# Design review: an antibody Fv against an ArsR family regulator

The starting design was an antibody Fv that sat against a largely helical face of a bacterial ArsR family transcriptional regulator, with the VH loops making most of the contact. All structures and binding changes described here were predicted by computation, and none was measured.

Target: MKIIEIMKVLGDENRLRILNLLYNSDLLCVCDIEEVLKLSQSNTSRHLNKLKILNLINSEKKAQWVYYNINRKKLEKYTFIGEILKNLNDEIFKKDVRNLKIYLKNKKKC

Starting design: VH: QVQLVQSGAELKKPGASVKLSCKASGYTFTFPDVSWVKQATGQGLEWIGEIIPNYGITYYNEKFKGRATLTADKSTSTAYMELRSLRSEDSAVYFCARDINFITFDIWGTGTTVTVSS VL: DIQMTQSPSSLSASVGDRVTITCKASDHIKKKLAWYQQKPGQAPRLLISGASTLQTGVPSRFSGSGTGKDYTLTISSLQPEDFATYYCQQSKELTITFGGGTKVEIK

The predicted pose of the binder on its target:
């Protein structure tokens, strides 16, 4: 895996916001991410595909829905990624996680 | 393998403070909420509050707001609850619990008994 | 806050009995309901989440149902290890509340 490709992926604000949501949760579907971040479905799916191609996230089918989570084995191998995610202290990232919690408490099933 | 290990029993006088600890192991501590739950002898369960450990975001039951303070230390994977101005009615077992799905408490700590006696 | 009214407060039953415990919310909770089992001197144990989803490792004799304000825990054939206190819990609002508990005792 090329380090420069990882750095390019982590350098996009919306991809980093998506990765942060997945780091701070168990499983999320596309609609969860769209609603919390107020991103379009196509924009969200594009970012998820880029993250999946680099194996930063996994996908899992449950019933008829596709769910995503952080690839924790990847973070164990490339510990600097986890350190970046632990230190996303800017207000936008904190607000995203606060909004995620509120959303999940009121969410119907995907 | 996933565990929440709580600190030992506390004996306190009225007006004192107590700080209870809850050490997590076997999972990524920054991700799930940690809630605290009170159970007085012969009573039901009463939620005190919760913390999102990665950001220190807290939510309190209004009944405990102002007397309870929830904190977390990411470096030691430990959540804390401090309860100030203790009264005899604060005598209870205090549990910490993990909420991985934001709906339910799937892992509970062992509980810490706090006794407040004059 | 959403109040959870649990009934009965206690019951006596024999091994093999079918046991039904109910929990009524003061407002609609959209199946944001969990059931816990607690034995004396122990922490609560999650049995059911989302009103009806059985936690891994929980025997299939436990089942949950309900919608809106009214929820039920059923034990289809009571076993010796099932004598305990049971609690419901709502998480629809940020303030979490529990039912008052149901003590299931040996007859």
């Amino acid at each position: 895996m090329k380090i420069i490709e990882i750095m390019k992926v982590l350098g996009d604000e919306n991809r980093l916001r998506i990765l942060n949501l997945l780091y701070n949760s168990d499983l999320l579907c596309v609609c969860d991410i769209e609603e919390v971040l107020k991103l379009s479905q196509s924009n969200t799916s594009r970012h998820l595909n880029k993250l999946k191609i680099l194996n930063l996230i996994n996908s899992e089918k449950k019933a008829q829905w596709v769910y995503y989570n952080i690839n924790r084995k990847k973070l164990e191998k490339y510990t600097f990624i986890g350190e970046i995610l632990k230190n996303l202290n800017d207000e936008i990232f904190k607000k995203d996680v606060r909004n995620l919690k509120i959303y999940l408490k009121n969410k119907k099933k995907c | 393998q996933v565990q929440l290990v709580q600190s030992g029993a506390e004996l306190k006088k009225p007006g004192a403070s107590v700080k209870l600890s809850c050490k997590a192991s076997g999972y990524t501590f920054t991700f799930p909420d940690v809630s605290w739950v009170k159970q007085a002898t012969g009573q039901g369960l009463e939620w005190i509050g919760e913390i999102i450990p990665n950001y220190g975001i807290t939510y309190y039951n209004e009944k405990f707001k102002g007397r309870a303070t929830l904190t977390a230390d990411k470096s030691t994977s430990t959540a804390y609850m401090e309860l100030r101005s203790l009264r005899s009615e604060d005598s209870a077992v205090y549990f910490c619990a993990r909420d991985i799905n934001f709906i339910t408490f799937d892992i509970w700590g062992t509980g810490t008994t706090v006794t407040v006696s004059s | 806050d959403i109040q959870m009214t649990q009934s009965p407060s206690s019951l006596s039953a024999s091994v093999g009995d079918r046991v039904t415990i109910t929990c009524k919310a003061s407002d609609h909770i959209k199946k944001k309901l969990a059931w816990y089992q607690q034995k004396p001197g122990q922490a609560p144990r999650l049995l059911i989440s989302g009103a009806s989803t059985l936690q891994t490792g929980v025997p299939s004799r436990f089942s949950g149902s309900g919608t809106g304000k009214d929820y039920t825990l059923t034990i289809s054939s009571l076993q010796p290890e099932d004598f305990a206190t049971y609690y419901c819990q709502q998480s629809k609002e940020l303030t979490i509340t529990f039912g008052g508990g149901t003590k299931v005792e040996i007859k």

Numbering runs sequentially along each chain. Binder residues carry a VH or VL label, and all others belong to the target.

At one end of the site, VH Thr28 and VH Phe31 covered the target's Tyr23 to Asp26 stretch. In the middle, VH Tyr55 lay against Lys94 and Val97, while Lys101 formed salt bridges with VH Asp33 and VH Glu50 and was flanked by VH Ile52, VH Tyr59 and VH Phe102. At the other end, VL met Lys105 and the backbone of Lys107. This design was the first lead, and each step was built on the current lead and judged against it.

## 1. VH I103L

VH Ile103, in CDR-H3, had no steady contact with the target. Were the binder to take on I103L, the predicted result would be a large loss of binding. The variant could not be placed reliably. Since leucine differs only in branching, side-chain shape may have mattered to the loop.

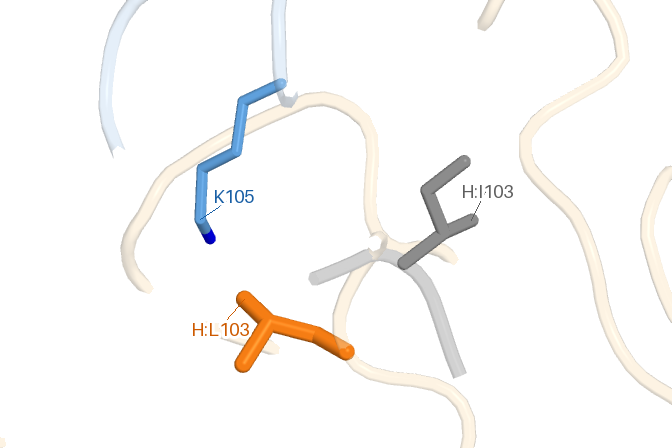
VH I103L near Lys105, with the old side chain gray, the new one orange and the target blue. The close-ups each come from a single predicted structure, whose polar contacts are dashed; only those that persist from model to model count as bonds in the text.

## 2. VH F31L + VL L94Y

VH Phe31 rested on Asn24, Ser25 and Asp26, and VL Leu94 on Lys105. The computed effect of the pair on binding was a large reduction. No dependable pose emerged, and the cost of shrinking one side chain could not be separated from that of enlarging the other.

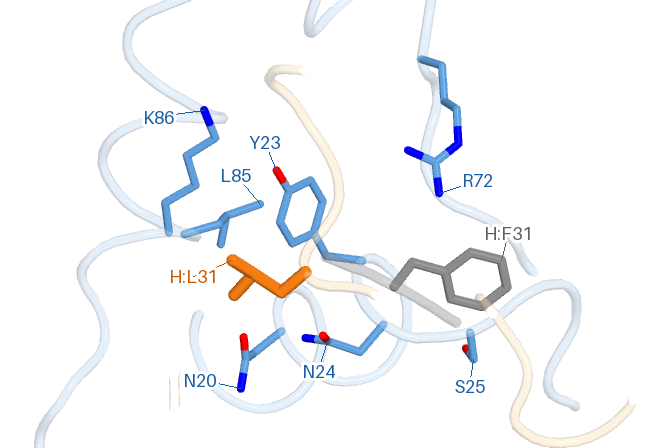
VH F31L with target residues including Tyr23, Asn24, Ser25 and Arg72.

## 3. VH T28Q + VL S91D

VH Thr28 lay against Tyr23 and hydrogen-bonded to Arg72, while VL Ser91 grazed Lys105. Modeled together, the swaps appeared to impair binding. The pose was uncertain, leaving no evidence that the new carboxylate paired with Lys105.

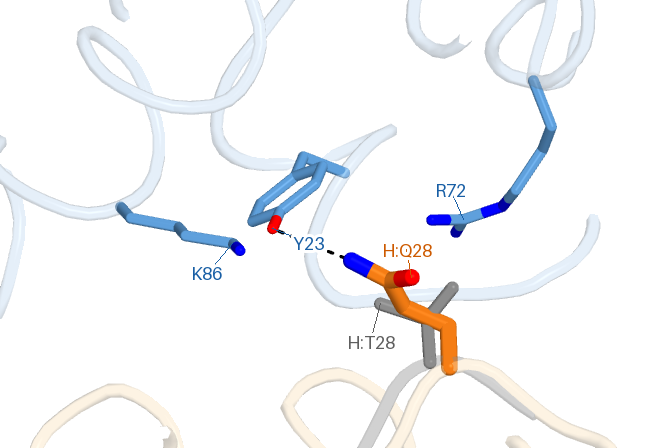
VH T28Q with target Tyr23, Arg72 and Lys86.

## 4. VL K92M

VL Lys92, in CDR-L3, only brushed Lys105 and Asn106. With methionine there, the expected result was a loss of binding. The complex was too uncertain to explain why, although this position may have preferred a polar tip.

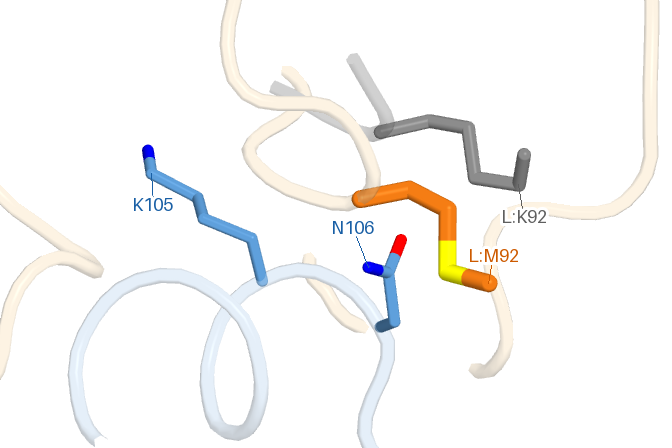
VL K92M beside target Lys105 and Asn106.

## 5. VH F102L

VH Phe102, in CDR-H3, pressed against Lys101 and Leu104. Judged against the current lead, the predicted effect of F102L was a reduction in binding. No new contacts could be assigned, but leucine probably covered the target's aliphatic side chains less well than a broad ring did.

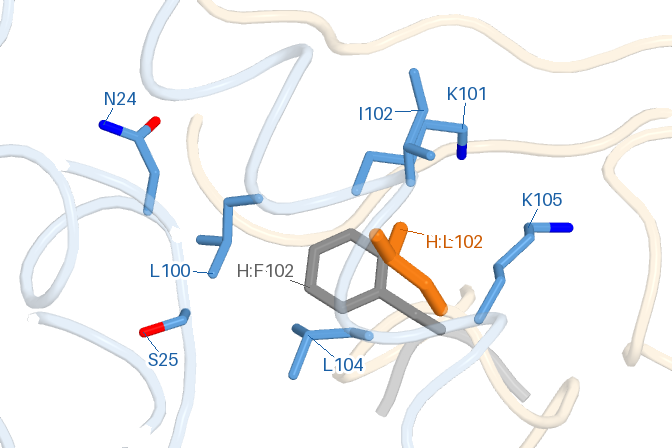
VH F102L with target residues including Leu100, Lys101, Leu104 and Lys105.

## 6. VH I100P + VL I96L

VH Ile100 made glancing contact with Asp26, as VL Ile96 did with Lys105. The modeled pair appeared to impair binding severely and gave no trustworthy pose. Proline might have distorted the CDR-H3 backbone, but neither swap was tested alone.

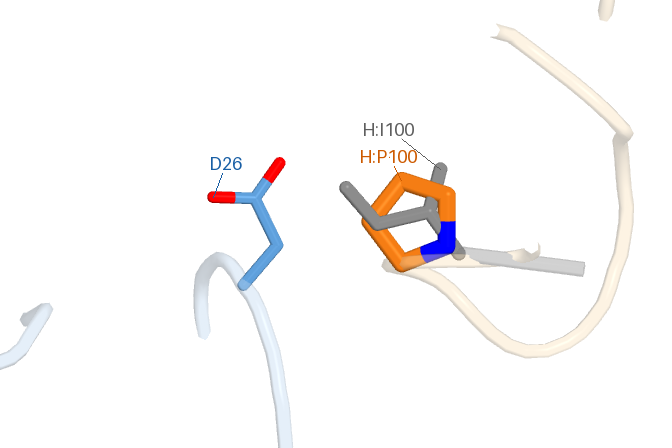
VH I100P near target Asp26.

## 7. VH F31Y + VH F102L

These rings touched separate patches, VH Phe31 at Asn24 to Asp26 and VH Phe102 at Lys101 and Leu104. Were both replaced, the predicted result would be a loss of binding. The placement was unresolved. F102L had already been unfavorable alone, so the added hydroxyl evidently offered no rescue.

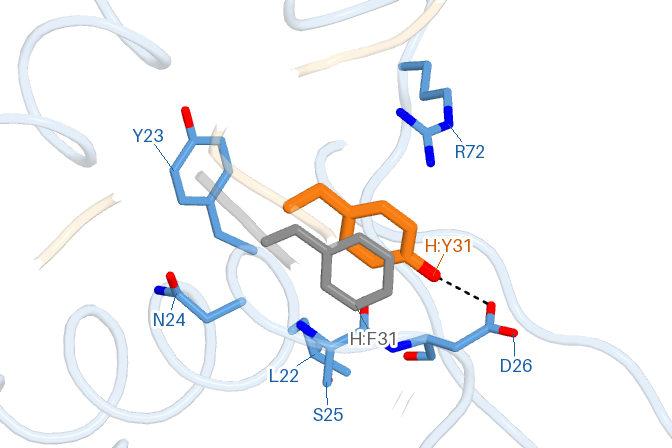
VH F31Y with target Leu22 through Asp26 and Arg72.

## 8. VH Y55F + VL L94D

VH Tyr55, in CDR-H2, hydrogen-bonded to Asn20 and the Leu88 backbone while resting on Lys94 and Val97. VL Leu94 leaned on Lys105. The computed effect of the swaps was a large reduction in binding, with no reliable pose. One removed a hydroxyl and the other exchanged a hydrophobic group for a charge, and this step alone could not divide the blame.

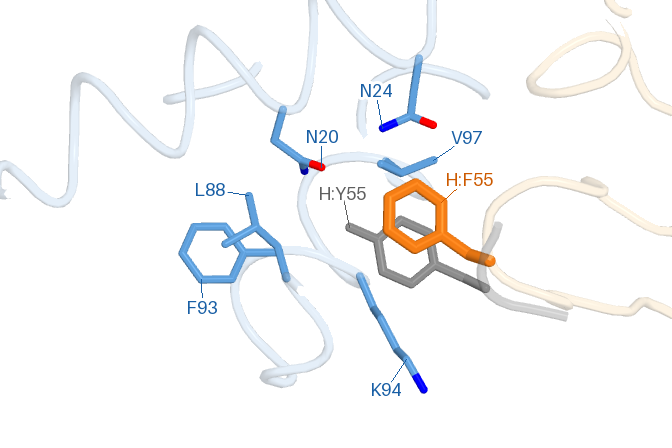
VH Y55F with target Asn20, Asn24, Leu88, Phe93, Lys94 and Val97.

## 9. VH Y55R

VH Tyr55 still linked Asn20 and Leu88 with the Lys94 and Val97 surface. Arginine was modeled in its place and appeared to impair binding greatly. Its contacts could not be established, but a flexible cation was plausibly a poor substitute for a ring on a partly hydrophobic patch beside Lys94.

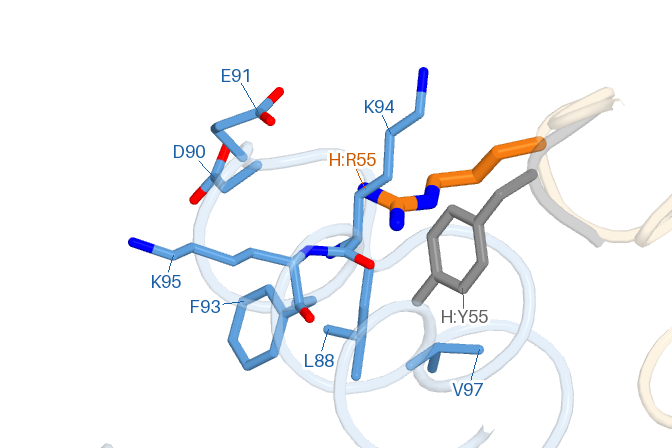
VH Y55R laid onto the earlier design's pose, with target residues including Phe93, Lys94 and Val97.

## 10. VL S91G

VL Ser91, in CDR-L3, scarcely reached Lys105. With glycine there, the predicted result was an improvement in binding, and this variant became the current lead. The backbone of VL Gly91 hydrogen-bonded to Lys105, although VH Ile57 lost its contact with Lys94. Removing the side chain probably gave the backbone room or freedom to meet the lysine.

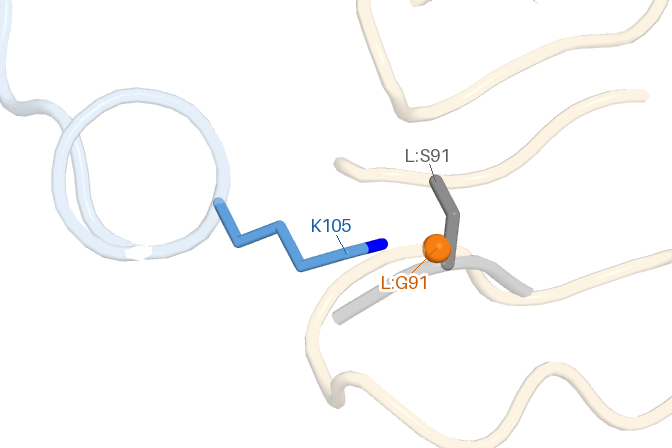
VL S91G beside target Lys105.

## 11. VH F102I + VL G91F

In the current lead, VH Phe102 covered Leu100, Lys101 and Leu104, and both it and VL Gly91 bonded to Lys105 through their backbones. The predicted effect of the pair was a large reduction in binding. No pose was secure. Losing the VH ring, crowding Lys105 with a new VL ring, or both could have been responsible.

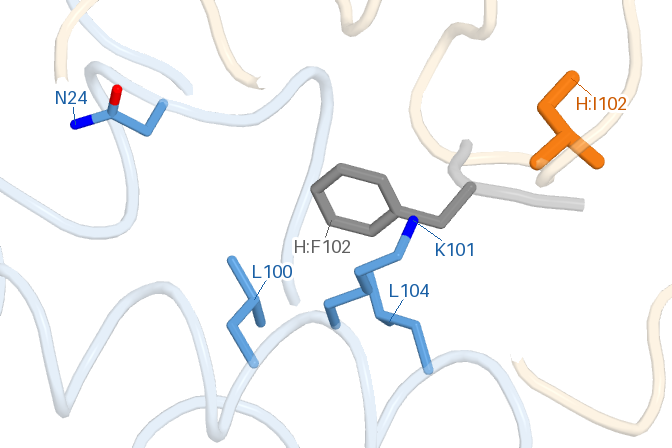
VH F102I laid onto the earlier design's pose, with target Asn24, Leu100, Lys101 and Leu104.

## 12. VH T28A

By this stage VH Thr28 only skimmed Arg72. The modeled swap appeared to leave binding about the same and was not carried forward. Alanine made the same faint contact, suggesting that the threonine hydroxyl contributed little in this lead.

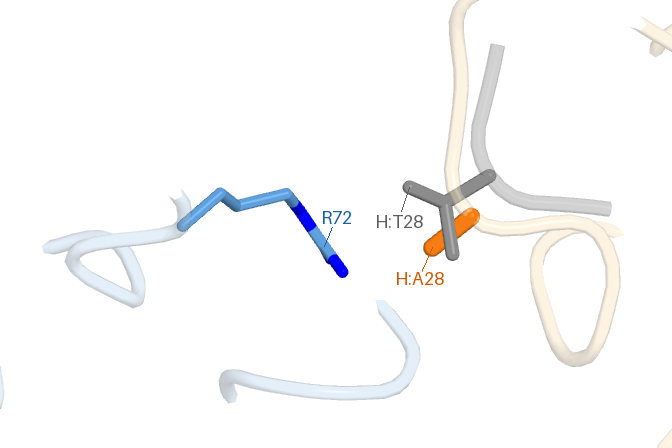
VH T28A near target Arg72.

## 13. VH P32R

VH Pro32, in CDR-H1, had no persistent target contact. Were the binder to take on P32R, the expected result would be improved binding, so the swap joined the current lead. VH Arg32 formed a salt bridge with Asp26 and a hydrogen bond to the Ser25 backbone, and VH Asn54 gained contact with Lys86.

These gains apparently outweighed the new charge's closeness to Arg72. They also came with losses: VH Phe31 left Asn24 and Ser25, and VH Asp33 gave up its salt bridge to Lys101.

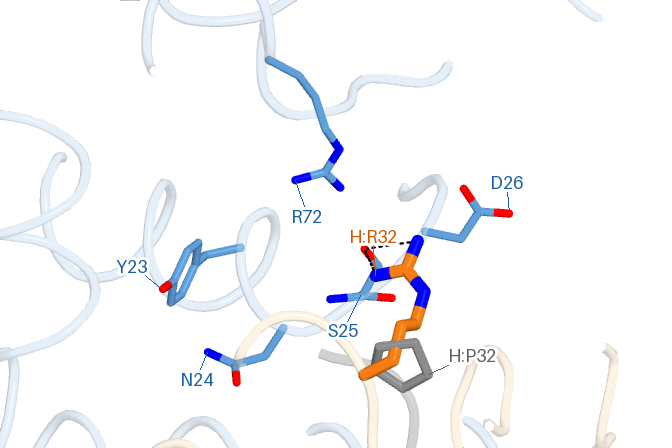
VH P32R with target Tyr23 through Asp26 and Arg72.

## 14. VH T28I + VH F31M

VH Thr28 now lightly touched Tyr23 and Lys86, while VH Phe31 sat on Tyr23 and Arg72. The computed effect on binding was a large improvement, and both swaps were kept. VH Ile28 packed against Arg72 and Leu75, and VH Met31 reached Ile70 while retaining the ring's partners. Elsewhere, VH Ile103 gained Leu104 and VH Ile52 lost Val97. Fuller hydrophobic coverage by CDR-H1 was the likely benefit, though this step isolated neither swap.

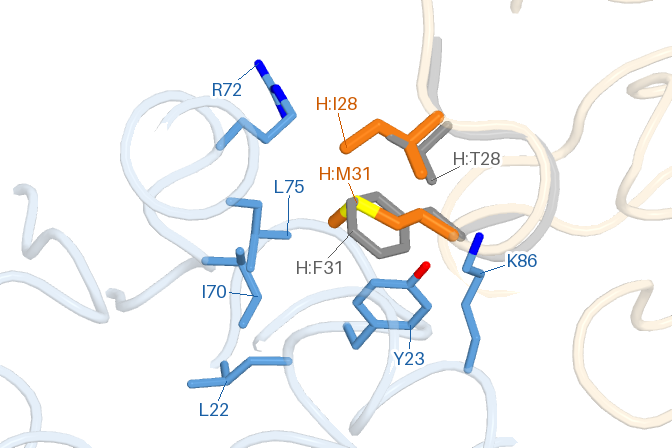
VH T28I + VH F31M with target residues including Tyr23, Ile70, Arg72 and Leu75.

## 15. VH M31F + VL K92A

VH Met31 contacted Tyr23, Ile70 and Arg72, and VL Lys92 now lay against Asn106 and hydrogen-bonded to it. The modeled pair appeared to impair binding sharply. The restored ring kept only Tyr23, and VL Ala92 merely grazed Lys105. VH Arg32 lost its bond to Ser25 and VH Asn54 lost Leu85 and Lys86, although VH Ile52 regained Val97. Both ends of the interface thinned, so either swap could have contributed.

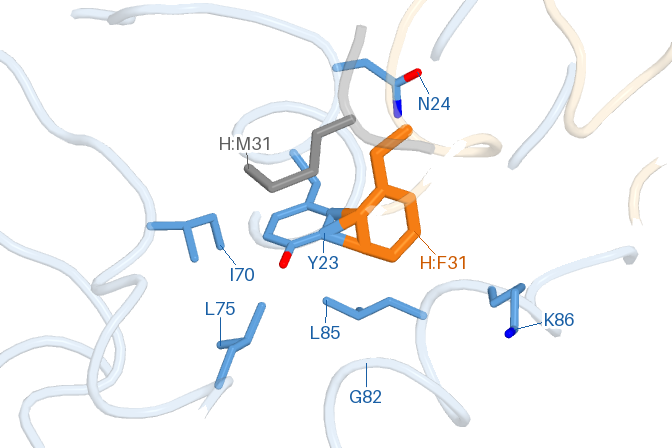
VH M31F with target residues including Tyr23, Ile70, Leu75 and Lys86.

## 16. VH M31E

The starting point was again VH Met31 on Tyr23, Ile70 and Arg72. With glutamate there, the predicted result was a large loss of binding. VH Glu31 kept Tyr23 and Arg72, even forming a salt bridge with the latter, but lost Ile70. VH Ile103 also left Leu104, while VH Ile52 regained Val97. The charge pair probably could not repay the lost hydrophobic contact and the cost of partly burying a carboxylate.

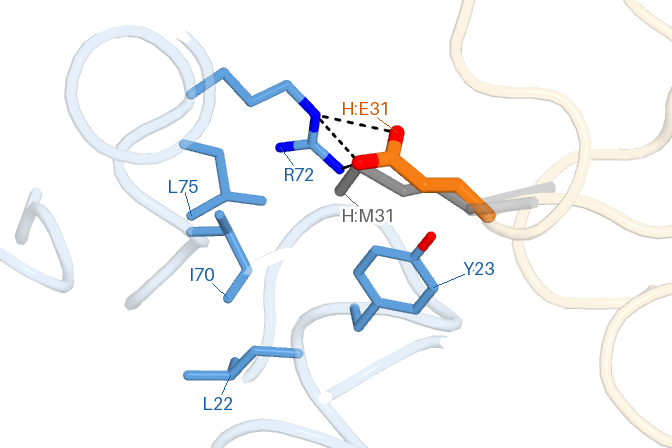
VH M31E with target Leu22, Tyr23, Ile70, Arg72 and Leu75.

## 17. VH T30Y + VH F102Q

VH Thr30 hydrogen-bonded to Tyr23 and nestled against it and Lys86. VH Phe102 still spanned Leu100, Lys101 and Leu104, its backbone bonded to Lys105. The computed effect of the swaps was a large reduction in binding, and the geometry was uncertain. Added bulk in CDR-H1 and a polar amide on the leucine patch were both plausible causes.

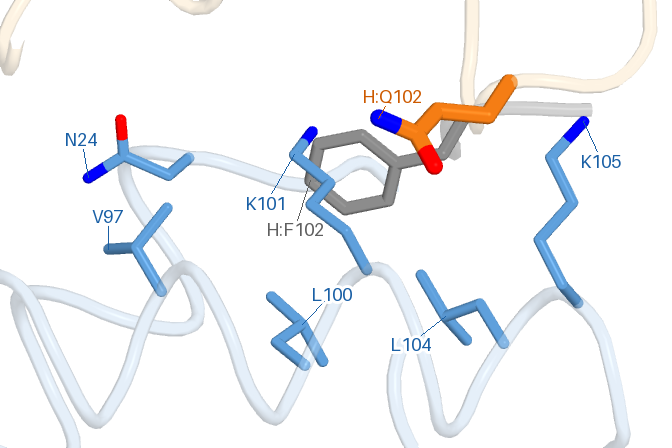
VH F102Q with target residues including Leu100, Lys101, Leu104 and Lys105.

## 18. VH D33S + VH Y55F

VH Asp33 no longer had a steady partner, whereas VH Tyr55 retained its bonds to Asn20 and Leu88 and its contact with Lys94 and Val97. Modeled together, the swaps appeared to enhance binding, and both entered the current lead. VH Ser33 made no lasting contact. VH Phe55 gave up the hydrogen bonds but added Phe93 to its packing, and VH Asn54 lost its packing against Lys86.

The plain ring may have suited this patch, or shedding an unpartnered charge may have helped. The contrast with step 8 suggested that the earlier loss arose from VL L94D or from the different background.

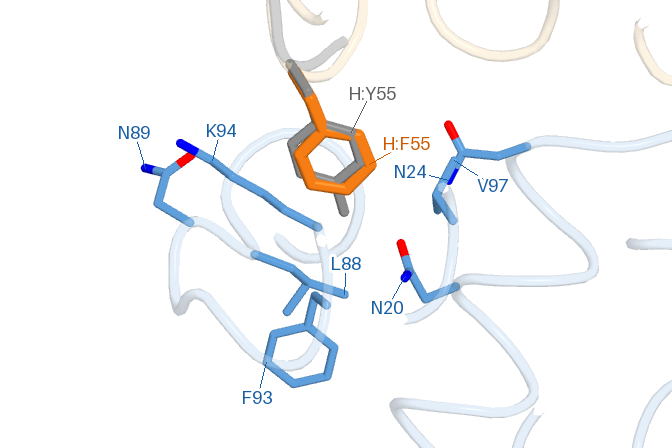
VH Y55F with target residues including Asn20, Leu88, Phe93, Lys94 and Val97.

## The final design

The best design overall came from step 18 and carried VH T28I + F31M + P32R + D33S + Y55F together with VL S91G. It was predicted to bind far better than the start, and its interface was modeled with confidence.

Final design: VH: QVQLVQSGAELKKPGASVKLSCKASGYIFTMRSVSWVKQATGQGLEWIGEIIPNFGITYYNEKFKGRATLTADKSTSTAYMELRSLRSEDSAVYFCARDINFITFDIWGTGTTVTVSS VL: DIQMTQSPSSLSASVGDRVTITCKASDHIKKKLAWYQQKPGQAPRLLISGASTLQTGVPSRFSGSGTGKDYTLTISSLQPEDFATYYCQQGKELTITFGGGTKVEIK

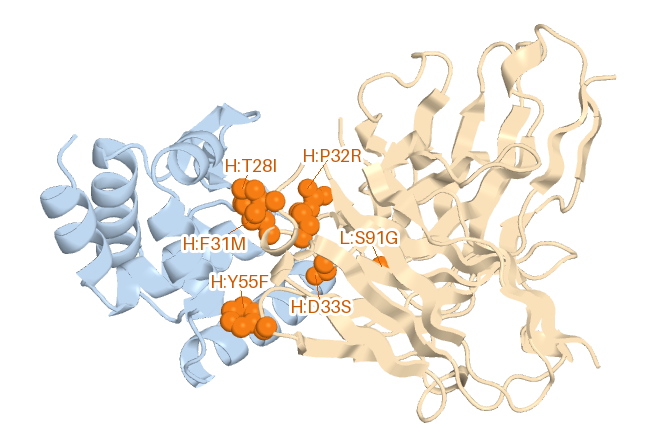
The final complex, with the target pale blue, the binder pale orange and side chains that differ from the start as orange spheres.

## What the predictions favored

Around Tyr23 and Ile70, the predictions favored a flexible hydrophobic side chain, VH Met31, beside the small, hydrogen-bonding VH Thr30. VH Ile28 and VH Arg32 arrived with predicted gains, but their roles were less certain: neither kept its favorable contacts in the final model, where VH Arg32 still sat near Arg72.

In the center, they favored aromatic rings, with VH Phe55 on Phe93, Lys94 and Val97, and VH Phe102 on Leu100, Lys101 and Leu104. VH Glu50, never varied, supplied the acidic partner for Lys101. Around Lys105 and Asn106, they favored backbone hydrogen bonding from the tiny VL Gly91, the polar reach of VL Lys92 and the branched shape of VH Ile103.

They argued against glutamate at VH 31, arginine at VH 55, removing the ring at VH 102 and even leucine at VH 103. Aspartate or an aromatic ring at VL 91 or VL 94 also fared poorly, though only in paired swaps. Despite this site's many basic residues, every design that added an acid was predicted to bind worse, so the safer choice was close hydrophobic fit supported by backbone hydrogen bonds.